Ranking minibinder variants against a molybdopterin oxidoreductase subunit

The target is the 4Fe-4S cluster-binding subunit of a Caldicellulosiruptor molybdopterin oxidoreductase.

Target sequence: MDKITCILCPKGCSIEKREEGNETKYIGYGCSRGLEYAKDEFTQPKRILTTTIHVKGGELEFLPVRTDKPIPKRLLFDAMAILRKIEVTAPVEVGFVVVKNILDTGADVIATRKVNRKSSF

Starting binder sequence: GKYIIKLENGTAYLEEDEDGNDYMIFYKAKKNISYQVFYSKEDDTFYIVEYKNDKPVRKMEYKR

All structures and binding effects described here are predictions, and none has been measured.

Problem 1. How does F38R, in the binder's fourth strand, alter predicted recognition of the target?

Solution. Predicted recognition worsens greatly, so the starting design remains the current lead. F38 nestles against target L49, T51, L76, F77 and M80, whereas the arginine variant cannot be placed reliably. This largely nonpolar patch probably offers a buried charge little compensation for leaving water.

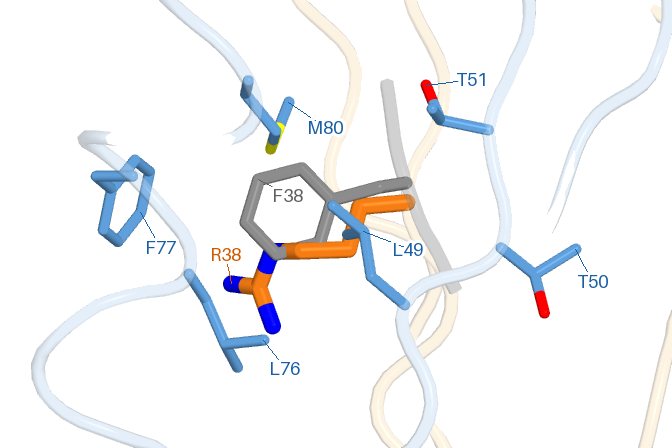
F38R near target L49, T51, L76, F77 and M80, with the old side chain gray, the new one orange and target residues blue. Dashes in these pictures mark polar contacts in a single prediction; only those that persist from model to model count as bonds in the text.

Problem 2. With Y47D, in the binder's fifth strand, is modelled binding tightened or loosened?

Solution. Loosened, according to the prediction. Y47 rests against target F77, and with aspartate no dependable bound arrangement emerges. A short, charged side chain is presumably a poor partner for that aromatic ring. Tyrosine stays.

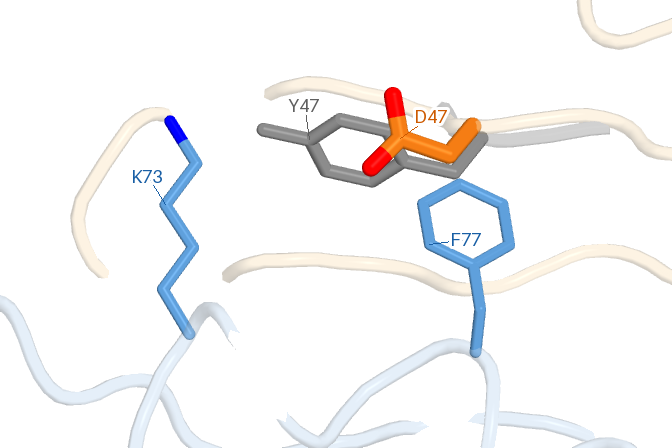
Y47D near target K73 and F77, with the variant laid onto the earlier design's pose.

Problem 3. Claim: the I25F variant and the current lead are predicted to bind about equally. True or false?

Solution. True, and I25 is retained. This third-strand binder residue makes a backbone hydrogen bond to target T52, while phenylalanine leans against T52 instead. Trading one kind of contact for another brings no evident advantage.

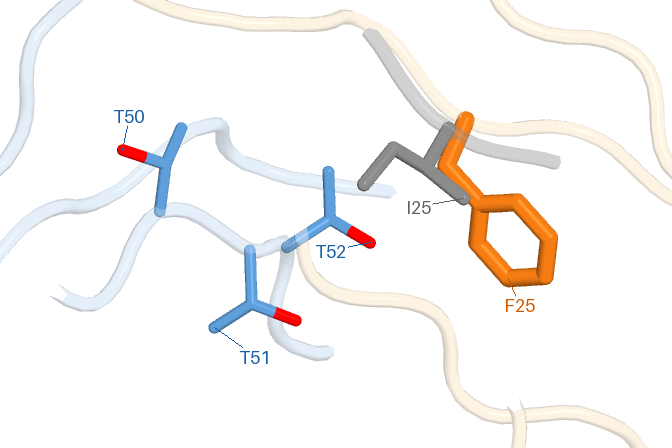
I25F beside target T50, T51 and T52.

Problem 4. How should the D43F variant rank against the current lead in predicted binding?

Solution. Far below it, so D43 stays. From a binder loop, the aspartate forms salt bridges with target R47 and K73. The phenylalanine variant has no trustworthy placement, plausibly because a neutral ring cannot complement this positively charged site.

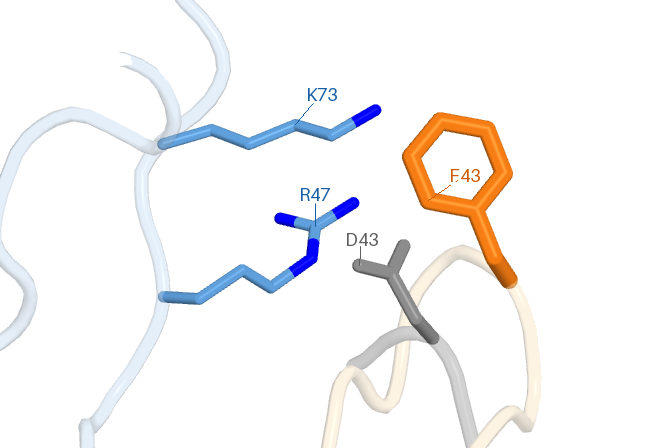
D43F with target R47 and K73.

Problem 5. Is K59Y, in the binder's sixth strand, a predicted gain-of-affinity replacement?

Solution. No, computed affinity is essentially unchanged, and lysine remains. Both side chains lie against target F77. The hydrocarbon stretch of lysine may already supply all the nonpolar contact that is useful here.

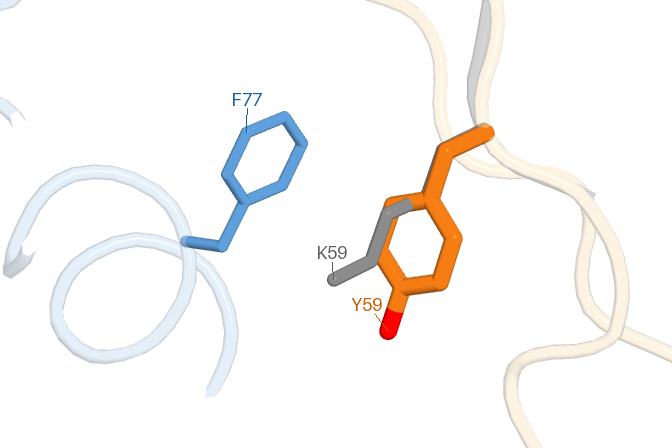
K59Y next to target F77.

Problem 6. How does F38A alter the way the binder is predicted to recognise the target?

Solution. Predicted recognition improves greatly, and this variant becomes the current lead. Of phenylalanine's target partners, alanine keeps L49 and M80. Binder Y47 now reaches target K73 and L76, and binder S40 hydrogen bonds to the backbone of target I48, although binder D43 loses its salt bridge to K73. The bulky ring may have propped the surfaces apart. A methyl group would let its neighbours settle without introducing a charge, as arginine does.

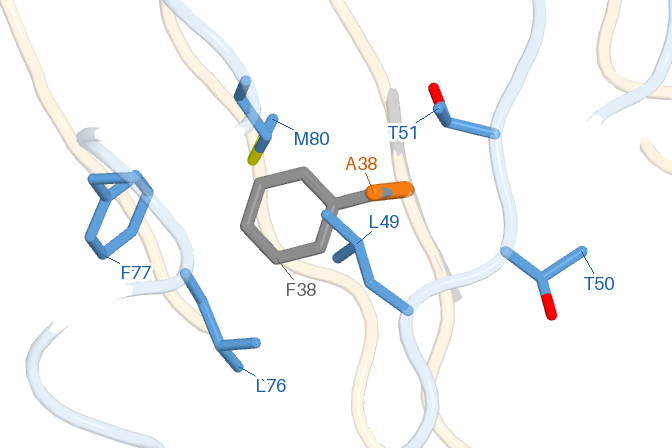
F38A among target L49, T51, L76, F77 and M80.

Problem 7. With Q36D, in the binder's fourth strand, is computed binding tightened or loosened?

Solution. Seemingly neither, so Q36 stays. Glutamine touches target M80 and R84 and hydrogen bonds to the M80 backbone. Aspartate gives up M80 but forms a salt bridge with R84, and the gain and loss may roughly cancel.

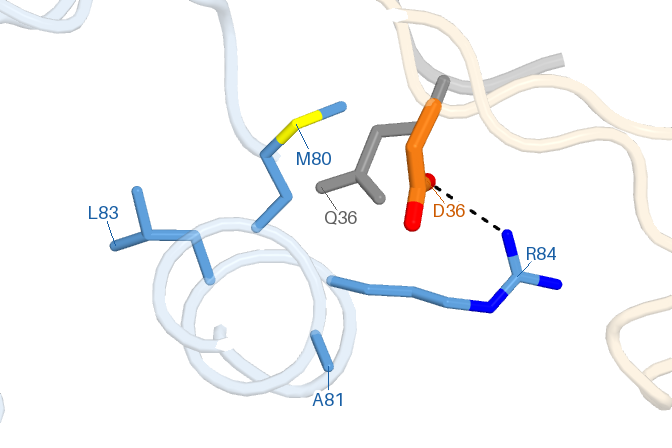
Q36D with target M80, A81, L83 and R84.

Problem 8. Claim: the Y62E variant and the current lead have about equal predicted affinity. True or false?

Solution. True, and the replacement is left behind. Neither tyrosine nor glutamate maintains contact with the target from this spot in the binder's sixth strand, which probably explains why such different chemistry matters so little.

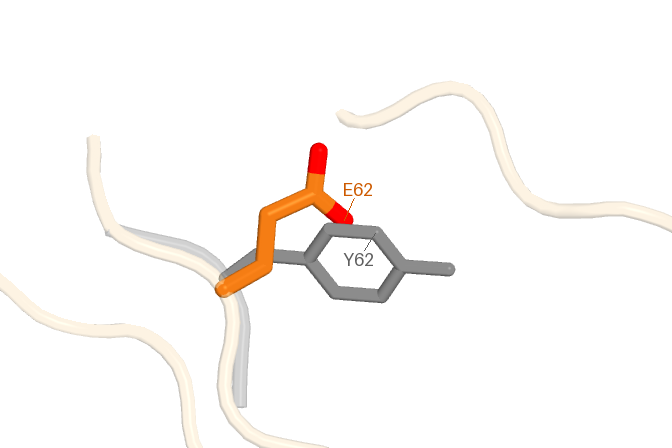
Y62E, with no target residue near enough to be drawn.

Problem 9. Where should the E42F variant rank against the current lead in modelled binding?

Solution. Level with it, so E42 remains. This binder loop residue touches target R47 and I48 and hydrogen bonds to the I48 backbone. Phenylalanine keeps R47 and exchanges I48 for target I7, so new nonpolar contact may offset the missing hydrogen bond.

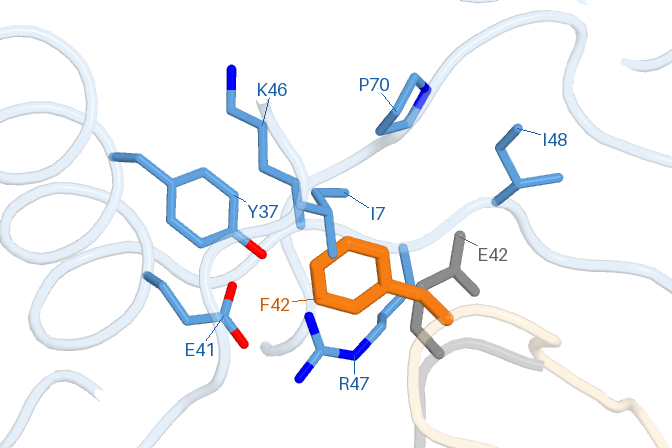
E42F amid target residues including I7, R47 and I48.

Problem 10. Is V37S, in the binder's fourth strand, expected to be a gain-of-affinity replacement?

Solution. No, predicted affinity holds about steady, and valine is kept. Both residues make a backbone hydrogen bond to target T51, which apparently needs no particular side chain. Contacts shift elsewhere without net benefit: binder D19 gains a salt bridge to target R66, for example, while binder E61 loses one to target K73.

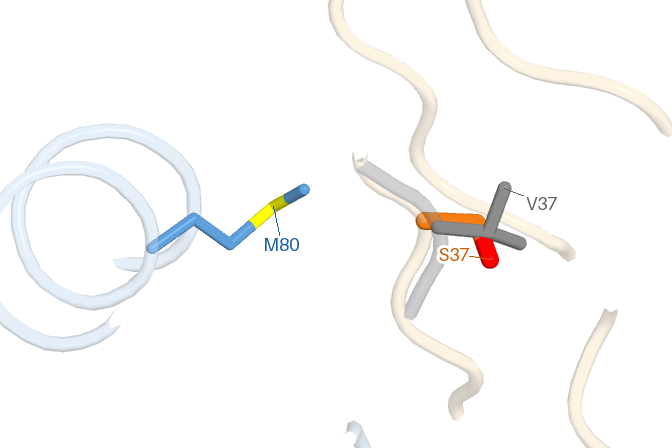
V37S with target M80.

Problem 11. How does S34T, also in the binder's fourth strand, alter computed recognition of the target?

Solution. Computed recognition is much the same, and S34 stays. Serine only grazes target R84 in the current lead, whereas threonine hydrogen bonds to it. Such a bond competes with water, which may be why it adds little.

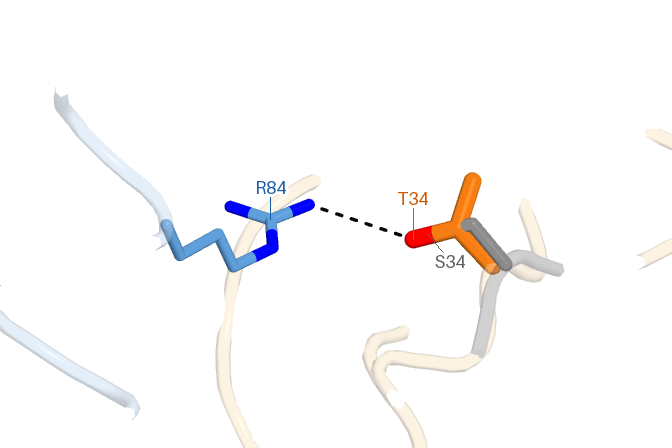
S34T beside target R84.

Problem 12. With D43E in the binder, is predicted binding tightened or loosened?

Solution. Neither, by the look of it, so aspartate is retained. The longer glutamate keeps the salt bridge to target R47 and adds one to target K73, but binder Y47 and E61 lose contact with K73, and binder S40 loses its hydrogen bond to target I48. Set beside D43F, this round suggests that negative charge matters more than exact length.

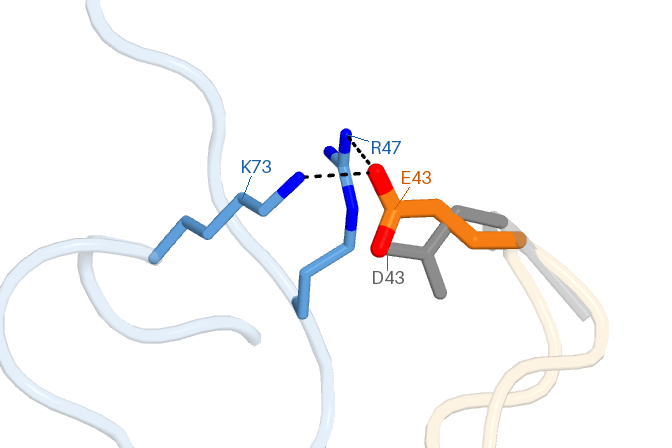
D43E with target R47 and K73.

Problem 13. Claim: the D22W variant and the current lead are modelled to bind about equally. True or false?

Solution. False; the variant is predicted to bind better and becomes the current lead, carrying F38A with it. In the binder's third strand, D22 touches target T112, while W22 merely brushes target T50. Binder N21 gains contact with T50, and binder Y23 with target T52 and P64, as binder M24 leaves target P64 and R113. Tryptophan's own contacts do not explain the gain, which may come from repositioning the strand.

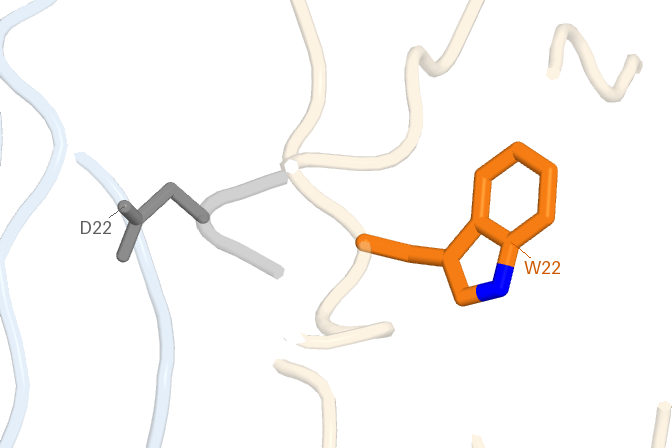
D22W, with the old binder laid onto the new pose and no target residue close enough to be drawn.

Problem 14. How should the Y47T variant rank against the current lead in computed binding?

Solution. Below it, so tyrosine stays. Binder Y47 now spans target K73, L76, F77 and M80, while threonine reaches only F77 and M80. Binder A38 also loses target L49, and binder E61 its salt bridge to K73. Together with Y47D, this suggests that covering this helical face takes a large side chain.

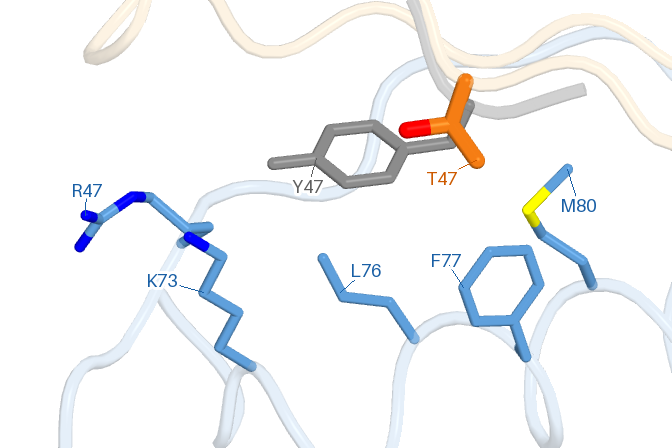
Y47T with target R47, K73, L76, F77 and M80.

Problem 15. Is Q36H in the binder a predicted gain-of-affinity replacement?

Solution. No, modelled affinity is about the same, and glutamine remains. Histidine preserves glutamine's contacts with target M80 and R84, touches target L83, and adds hydrogen bonds to target T51 and the T52 backbone. The contacts alone do not explain the lack of improvement.

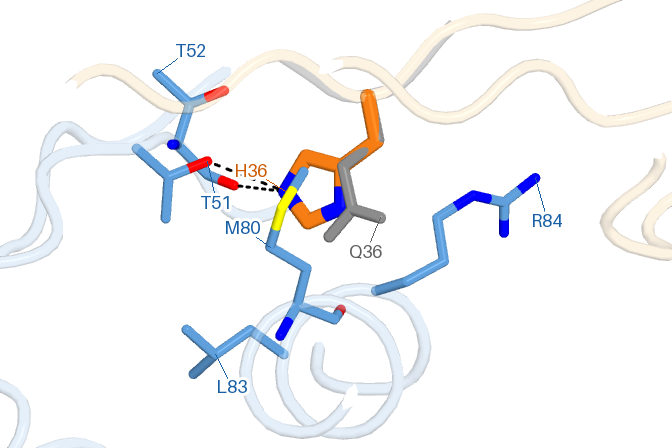
Q36H among target T51, T52, M80, L83 and R84.

Problem 16. How does E61R, in the binder's sixth strand, alter predicted recognition of the target?

Solution. Predicted recognition is essentially unchanged, and E61 is kept. Glutamate forms a salt bridge with target K73 and touches target F77. Arginine loses both and puts a like charge near K73. Perhaps these flexible side chains are well enough screened by water that neither attraction nor repulsion counts for much.

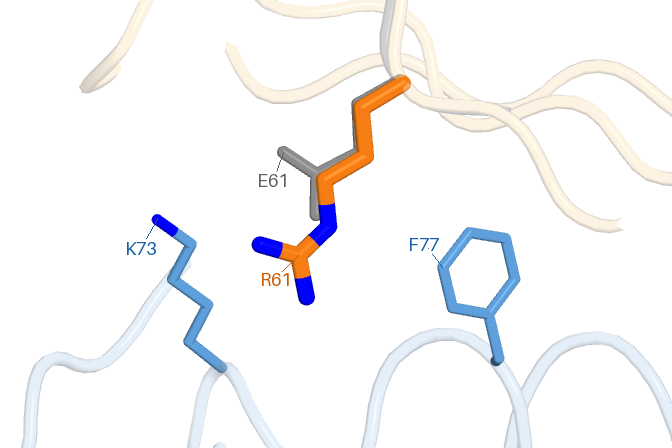
E61R near target K73 and F77.

Problem 17. With Y39L, in the binder's fourth strand, is modelled binding tightened or loosened?

Solution. Loosened, going by the prediction, so Y39 stays. Both residues pair backbone to backbone with target T50, but with leucine, binder N21 loses its contact with T50. The tyrosine ring may help hold the neighbouring strand in place, though the evidence is indirect.

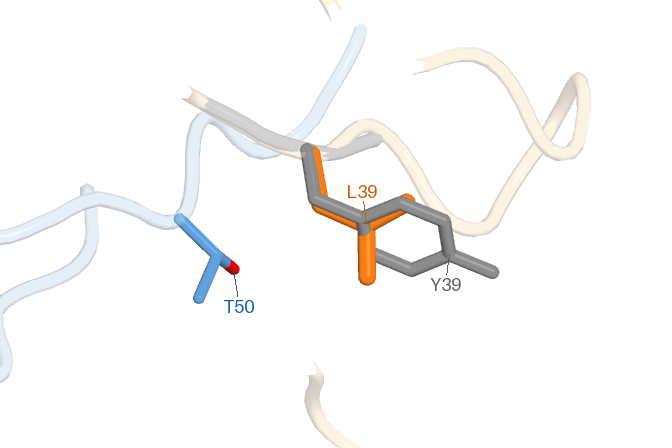
Y39L beside target T50.

Problem 18. Claim: the K28S variant and the current lead are expected to bind about equally. True or false?

Solution. True, and lysine remains. Neither residue has a lasting target contact from this position in the binder's third strand, so removing the charge presumably leaves the interface undisturbed.

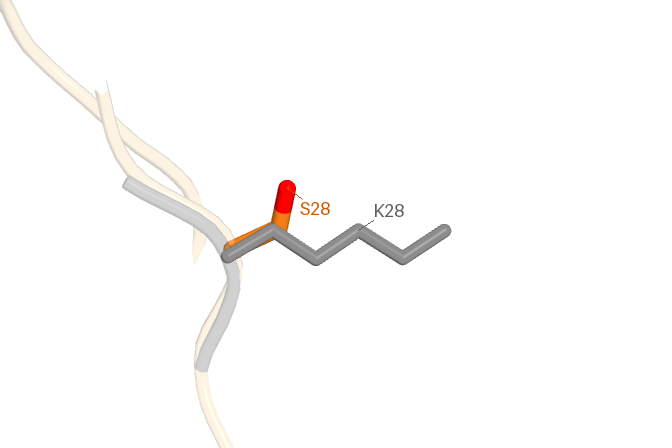
K28S, with no target residue close enough to appear.

The best design overall carries F38A and D22W and is predicted to bind far better than the start.

Final binder sequence: GKYIIKLENGTAYLEEDEDGNWYMIFYKAKKNISYQVAYSKEDDTFYIVEYKNDKPVRKMEYKR

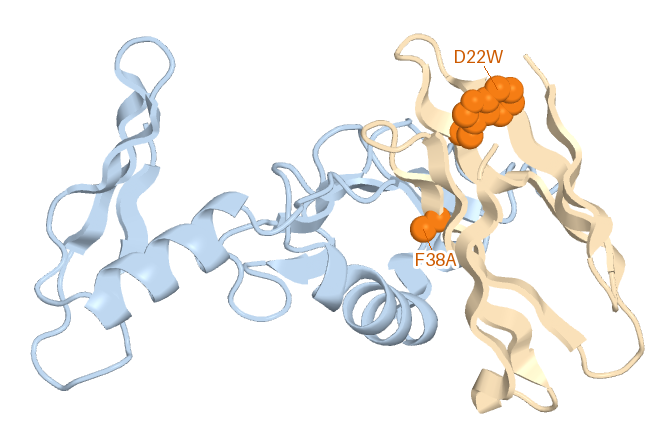
The whole final complex, with the target pale blue, the binder pale orange and the side chains from D22W and F38A as orange spheres.

The predictions favor a binder whose fourth strand hydrogen bonds through the backbone of V37 and Y39 to target T51 and T50. Binder position 38, facing target L49, T51 and M80, does best small and nonpolar. Binder position 47 does best with a large aromatic residue across target K73, L76, F77 and M80, and position 43 with an acid, short or long, beside target R47. Tryptophan at binder position 22 and tyrosine at 39 are also favored, possibly for how they arrange their neighbours.

The replacements to avoid in the binder are bulk or positive charge at 38, a short polar residue at 47, a nonpolar ring at 43 and leucine at 39. Binder positions 25, 28, 34, 36, 37, 42, 59, 61 and 62 tolerate the replacements tried, and extra hydrogen bonds or salt bridges from 34 or 36 bring no clear predicted gain.